Substitutions in a nanobody directed at a VapC family toxin

The binder covers a largely helical surface of a type II toxin-antitoxin system VapC family toxin from an Acidimicrobiaceae bacterium, where aromatic and aliphatic side chains lie beside charged loop residues. All structures and effects described here are computed predictions, and no binding has been measured.

Target: MKFVDTSWWVAWALPDDARHNDALAMSARLGDGERLLTTSLVVGETWTFLRYRDGHRTAVGFLDEVEDFGSVGKLTVHAVTTEEQPRVWRWLRRHNERPYSSVDATSFEVMRARRLREALTFVLRV

Starting nanobody: QVQLVESGGGLVQAEGSLRLSCLVSGDFFELLRLGWYRQAPGKQREFVARILFGSRTSYADSVRGRFTISKDNSKKTLYLQMGSLQPEDTAVYYCRLEGTDDYWGQGTQVTVSS

Backbone model:
């Protein structure tokens, strides 16, 4: 199982993104039976970036692909819970080595809780 | 681990039609960006058509309006519907995974006779 963050989704969706070809190559190397995990916050952040960067059609196309992939069991969208929030906020208070977003901190907490070490990303260090 | 296998090439008369197929292995067909390329005798390999994100398509000017790229996620198959074929369309046609040079099909020969 691999975690997927905003940086990868954006690179995959946008042909003009500097990492677009790298994102496509990562998808080509996914093994049979691999499962993908993302969060509701990653989906929301990706929507917002695509909506501002490229427009409504691209942002809707992203949601359609996420739903289609979820419907066939290849992608899980983890709904971030109120029980996770205190751990995420504690993590954010302790970490100042980089300007982490709340989405990044939530992604780290979900990965930690699920013991995930692998990600489709250009920015997360796991 | 991704493998690409073309089929549907052959000999056809000018103004005729063919449909090429590319069967793609693996569980993540929907995440792949796929295209068709061709190489005529004595020429370099050239772009023909590709599927972009959101099912958007792009075509070489030489084939626009005559060729249609499509895919079927359930069959893990990329298609190229070729219509109004001319002798200059004679080439080996390749299926390719966009974004890398590591994943090409073996090619299928299309020959258009006058």
């Amino acid at each position: 199982m691999k975690f997927v963050d905003t940086s990868w989704w954006v690179a995959w969706a946008l042909p003009d993104d500097a990492r677009h070809n790298d994102a496509l190559a990562m998808s080509a190397r996914l093994g049979d039976g691999e499962r993908l995990l993302t969060t509701s916050l990653v989906v929301g952040e990706t929507w917002t970036f695509l909506r501002y960067r490229d427009g409504h059609r691209t942002a809707v196309g992203f949601l359609d692909e996420v739903e289609d992939f979820g419907s066939v069991g290849k992608l899980t969208v983890h709904a971030v819970t109120t029980e996770e929030q205190p751990r995420v906020w504690r993590w954010l208070r302790r970490h100042n080595e980089r300007p982490y977003s709340s989405v990044d901190a939530t992604s780290f907490e979900v990965m930690r809780a699920r013991r995930l070490r692998e990600a489709l990303t250009f920015v997360l260090r796991v | 681990q991704v493998q690409l296998v073309e089929s549907g090439g052959g000999l056809v008369q000018a103004e005729g039609s063919l449909r090429l197929s590319c069967l793609v292995s693996g569980d993540f067909f929907e995440l792949l960006r796929l295209g068709w390329y061709r190489q005529a005798p004595g020429k370099q390999r050239e772009f023909v058509a590709r599927i972009l994100f959101g099912s958007r398509t792009s075509y070489a000017d030489s084939v626009r309006g005559r060729f249609t790229i499509s895919k079927d996620n359930s069959k893990k198959t990329l298609y190229l519907q070729m219509g109004s074929l001319q002798p200059e369309d004679t080439a080996v046609y390749y299926c390719r995974l966009e974004g890398t040079d590591d994943y090409w099909g073996q090619g299928t020969q299309v020959t258009v006779s006058s």

Numbering is sequential along each chain. Substitutions are always in the binder, and each mutant is made from the running best, initially the starting nanobody.

The first mutant combines D27N, L31N, R56G and D102E. In CDR1, D27 hydrogen-bonds to target D32, G33 and K74, and L31 rests against target W8, W12, S27 and F69. R56 hydrogen-bonds to target T58, while D102 has no steady partner. This variant is predicted to be a far weaker binder than the running best. It has no reliable placement on the target. A polar amide among aromatic rings may be costly, but no single substitution can be blamed.

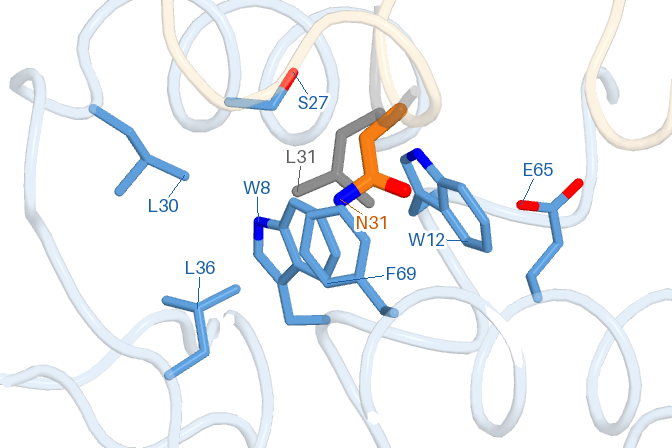
L31N, laid onto the earlier pose, near target W8, W12 and F69, with the old side chain gray, the new one orange and target residues blue. The close-ups each come from a single predicted structure, whose polar contacts are dashed; some don't hold up in repeat predictions, and the text doesn't count them.

L32T replaces a CDR1 leucine lying against target S27 and A28. Predicted binding deteriorates sharply, and no dependable pose emerges. The shorter, more polar threonine may cover this stretch of helix poorly or disturb the binder's loop.

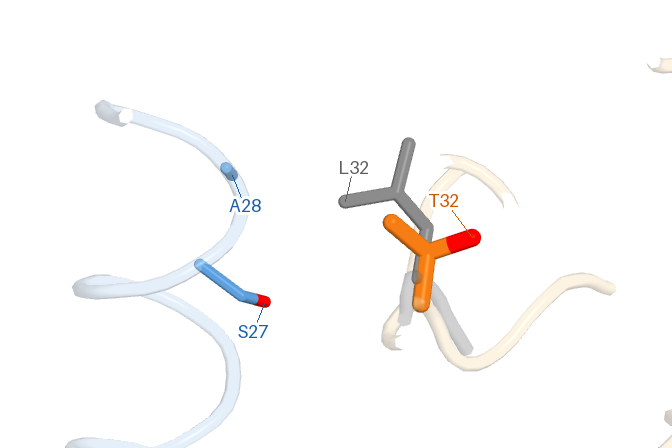
L32T beside target S27 and A28.

G54L adds a side chain at a CDR2 position with no steady target contact. Predicted affinity goes up. The leucine meets target R57 and T58, probably burying previously unused helix surface, although binder F53 loses target F62. G54L is carried forward.

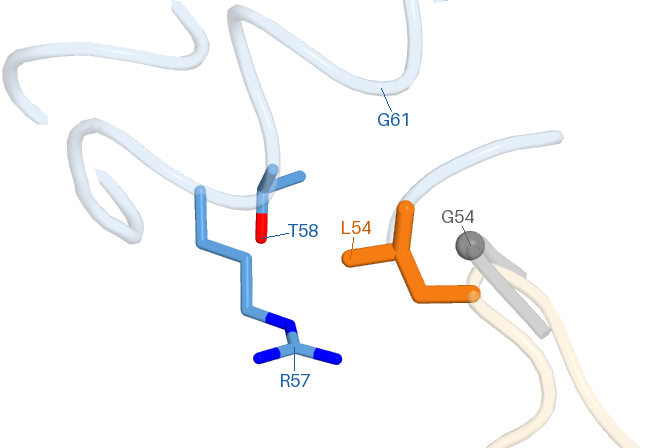
G54L with target R57, T58 and G61.

The next mutant carries F28Y, L31V, R56L and E98D. F28 sits among target L30, E34, L36 and F69, and L31 against target W8, W12, S27 and F69. R56 pairs with target D54 and T58, and E98 grazes target L24. With these substitutions, modelled binding appears greatly diminished. No trustworthy pose results, so the added hydroxyl, shortened side chains and removed positive charge cannot be weighed separately.

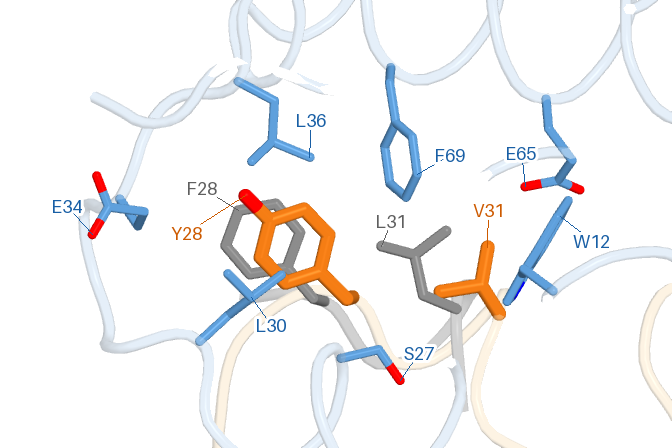
L31V and F28Y, laid onto the earlier pose, near target W12, L30, L36 and F69.

F28L alone replaces the ring that touches target L30, E34, L36 and F69. Computed affinity stands far below that of the running best. The leucine reaches only target L30 and K74, and binder V2 and L32 lose target A28. Hydrophobicity alone seems insufficient without the size and flat shape of phenylalanine.

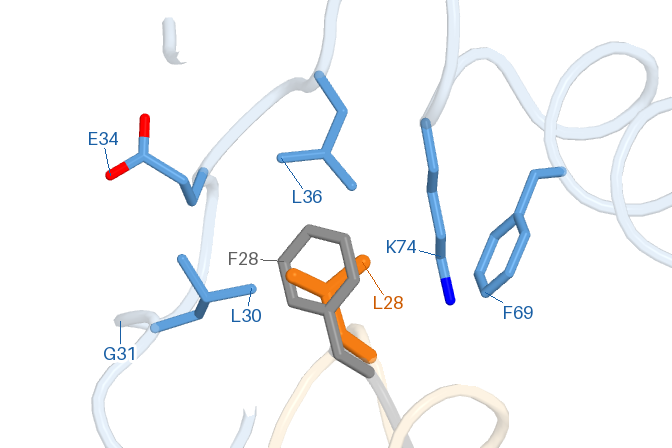
F28L with target L30, E34, L36, F69 and K74.

G99Q alters a CDR3 glycine that only brushes target N21, L24 and A25. Under G99Q, predicted affinity moves steeply downward. The glutamine contacts target L24 and A25. Binder R33 gains a hydrogen bond to target N21 but loses target W12, while binder Y103 loses target A28. A side chain here may push neighboring residues out of position.

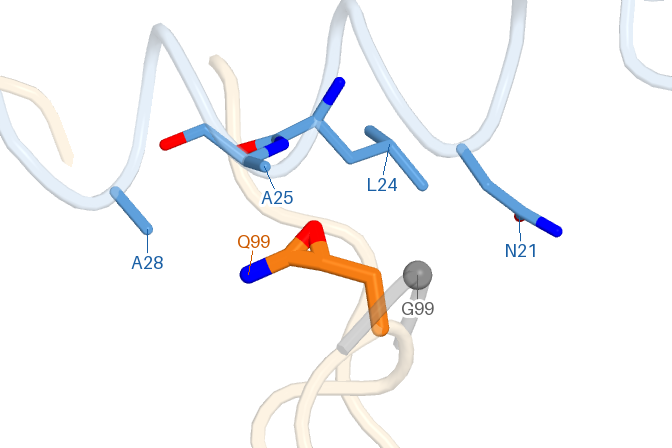
G99Q beside target N21, L24 and A25.

F28K puts a charged chain in place of the ring set among target L30, E34, L36 and F69. The variant is expected to be a much weaker binder than the running best. Its position on the target is unresolved. Lysine probably suits this mostly nonpolar pocket poorly, even with target E34 nearby.

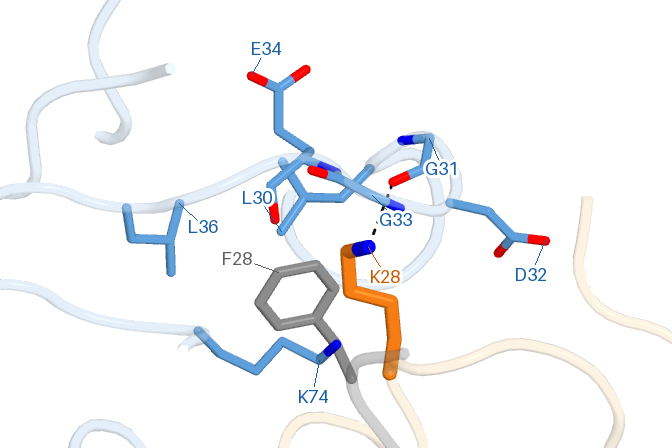
F28K near target L30, E34, L36 and K74.

G99Y introduces a ring where glycine skims target N21, L24 and A25. Modelled binding deteriorates. Tyrosine lies against target L24 and A25, but binder R33 loses target W12, and binder L97 and Y103 lose target A28. The resemblance to G99Q suggests that this position has little room or needs glycine's flexibility.

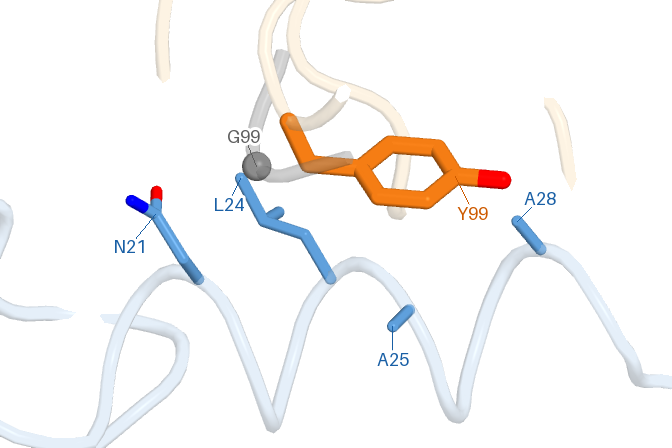
G99Y beside target L24, A25 and A28.

F53P removes a CDR2 ring spanning target W12, A13, T58, G61 and E65. Predicted affinity goes up. Proline touches target W12 and H20, and its neighbors rearrange: binder L54 trades target R57 for W12, binder L52 reaches target P15, and binder R33 leaves target W12 and hydrogen-bonds to target H20. Proline may hold the loop in a better-fitting shape while making room for the leucine. F53P is retained.

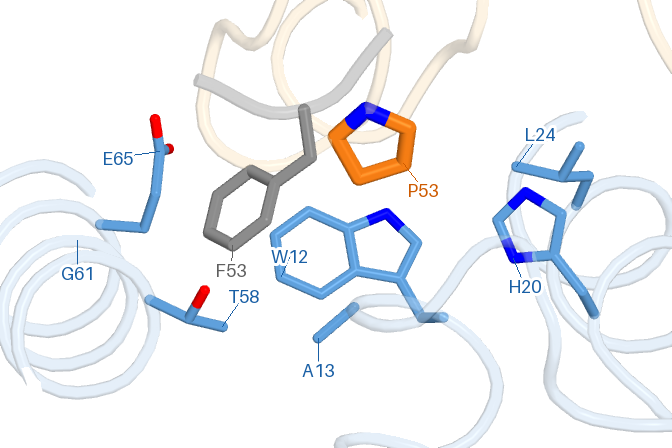
F53P with target W12, A13, H20 and T58.

D27Y replaces an aspartate that hydrogen-bonds to target D32, G33 and K74 but lies close to the like charge of target D32. In the presence of D27Y, computed binding appears enhanced. Tyrosine rests on target A28, while binder F28 gains a backbone hydrogen bond to target L30 and touches target K74 instead of F69. Relief of charge repulsion and the new backbone pairing may both contribute. D27Y joins the running best.

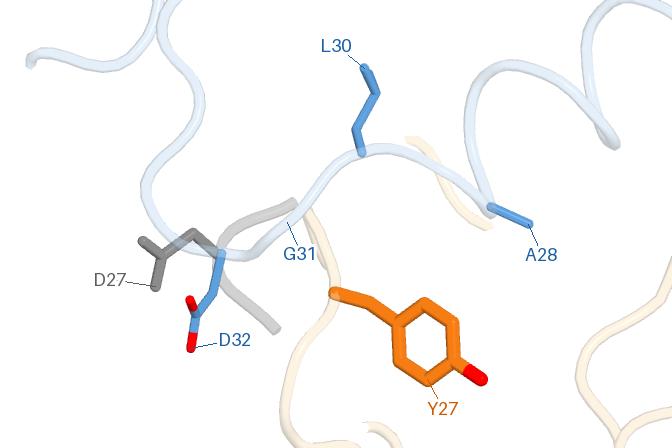
D27Y, with the old binder laid onto the new pose, near target A28, L30 and D32.

E30S shortens a CDR1 glutamate that contacts target F69 and forms a salt bridge with target K74. Predicted affinity stands below that of the running best. Serine keeps only the contact with target F69, so loss of the charge pair is the likely cause.

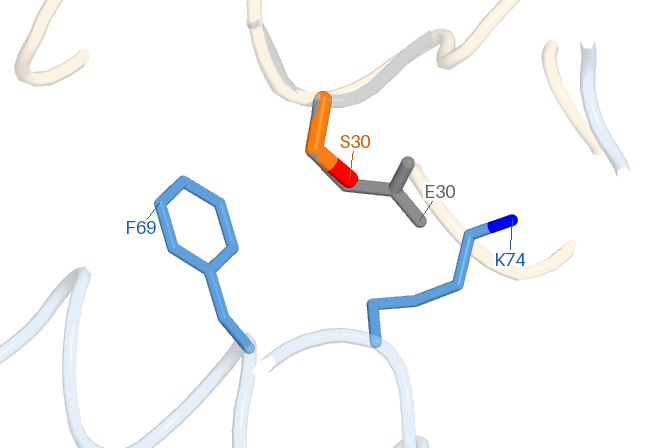
E30S with target F69 and K74.

L32Y enlarges a leucine that now only grazes target S27 and A28. Under L32Y, modelled affinity does not move appreciably. Tyrosine settles on target A28 and binder Y27 gains contacts with target D32, G33 and K74, but binder F28 loses its backbone bond to target L30. Gains and losses may cancel, and the running best keeps leucine.

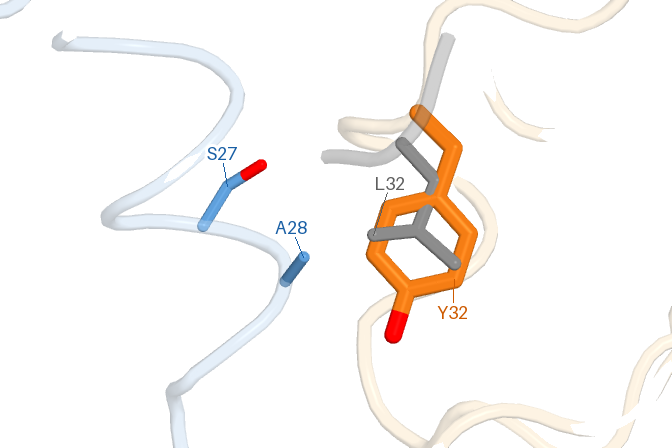
L32Y beside target S27 and A28.

Another mutant combines F28Y, E30F, R33L and L97V. F28 contacts target L30, E34, L36 and K74, while E30 touches target F69 and pairs with target K74. R33 hydrogen-bonds to target H20 and leans on target L24, and L97 brushes target A28. This variant is predicted to be a far weaker binder than the running best. Binder Y28 keeps the ring's contacts and bonds to the backbone of target K74, F30 adds target V72, and L33 and V97 retain their nonpolar partners. The salt bridge to target K74 and the bond to target H20 disappear, which may outweigh the gains, though no substitution is isolated.

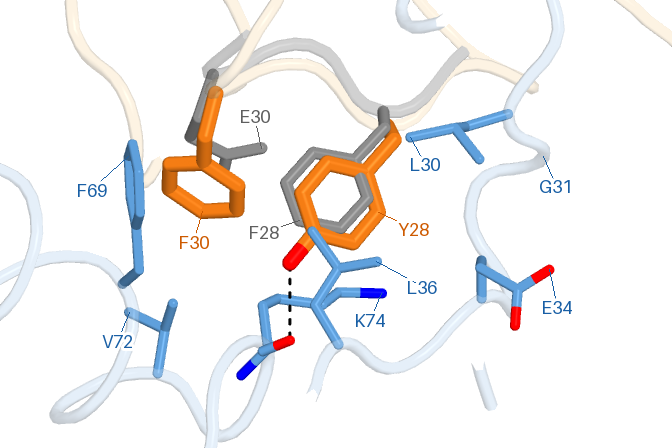
F28Y and E30F with target L30, L36, F69, V72 and K74.

Y27D, P53F, L54G and T100S together restore the starting sequence except at position 100. Beforehand, Y27 touches target A28, P53 target W12 and H20, and T100 target N21, while L54 spans target W12, A13, T58, G61, F62 and E65. Predicted binding deteriorates greatly. Binder D27 and F53 resume their original contacts, G54 scarcely reaches target R57, and S100 has no steady partner. Undoing the earlier gains together probably explains the drop.

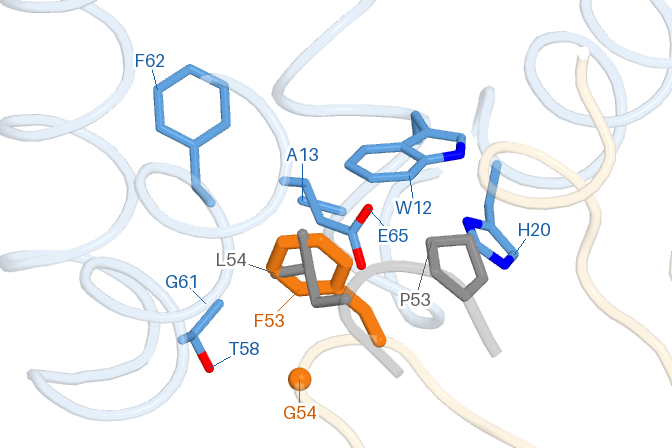
P53F and L54G with target W12, H20, T58, F62 and E65.

L52Y replaces a CDR2 leucine resting on target P15. Predicted affinity stays about the same. Tyrosine touches the same proline and finds no further partner, suggesting that extra bulk adds little. The substitution is not retained.

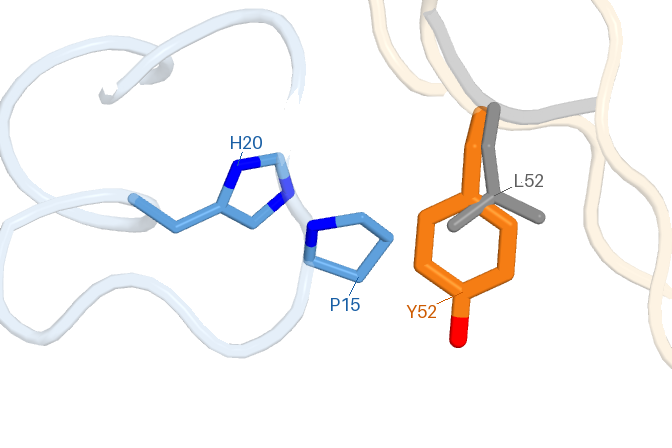
L52Y near target P15 and H20.

The next mutant carries Y27D, L32Y, L97F and T100S. Y27 rests on target A28, L32 lightly touches target S27 and A28, L97 grazes target A28, and T100 contacts target N21. With these substitutions, modelled binding appears enhanced. Binder D27 regains hydrogen bonds to target G33 and K74, Y32 covers target S27 and A28, and F97 covers target L24 and A28. Binder S100 hydrogen-bonds to target N21 and D22, and binder D101 gains a salt bridge with target R29. Closer engagement of CDR3 with this helix plausibly helps, but the credit cannot be divided: L32Y alone was neutral, and S100 found no steady partner in the earlier combination. All are carried forward.

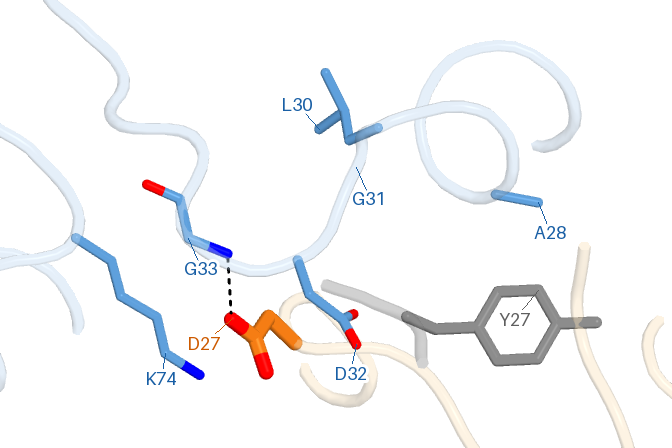
Y27D with target A28, D32, G33 and K74.

This mutant is the overall best. It differs from the start by L32Y, F53P, G54L, L97F and T100S, has a confidently modelled interface, and is predicted to bind far better.

Final nanobody: QVQLVESGGGLVQAEGSLRLSCLVSGDFFELYRLGWYRQAPGKQREFVARILPLSRTSYADSVRGRFTISKDNSKKTLYLQMGSLQPEDTAVYYCRFEGSDDYWGQGTQVTVSS

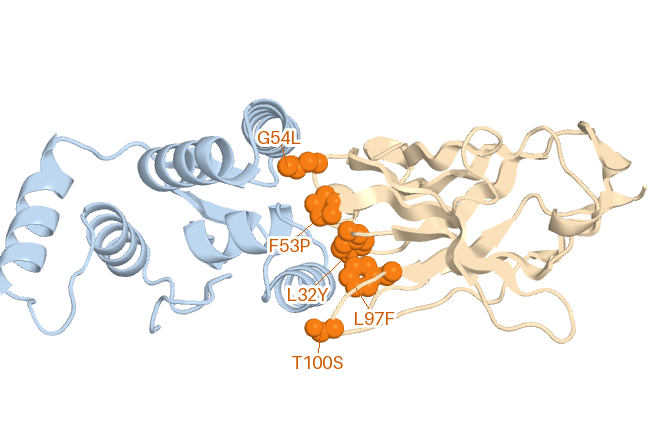
The final complex, with the target pale blue, the binder pale orange and side chains that differ from the start as orange spheres.

Against this target, the predictions favor a nonpolar CDR1 core, with phenylalanine at binder position 28 beside target L30, L36 and F69, and glutamate at 30 pairing with target K74. Binder L31 sits against target W12 and F69, although it was never varied alone. Position 32 accepts leucine or tyrosine over target S27 and A28. At 27, tyrosine is preferred as a single change, yet aspartate serves in the best combination.

In CDR2, the predictions favor proline at 53 and leucine at 54 around target W12, H20 and T58, with leucine or tyrosine at 52. The best design also keeps binder R33 bonded to target H20 and binder R56 paired with target D54. In CDR3, they favor glycine at 99 and, in combination, phenylalanine at 97 and serine at 100 along the target helix from N21 to R29. They disfavor leucine or lysine at 28, serine at 30, threonine at 32, and glutamine or tyrosine at 99.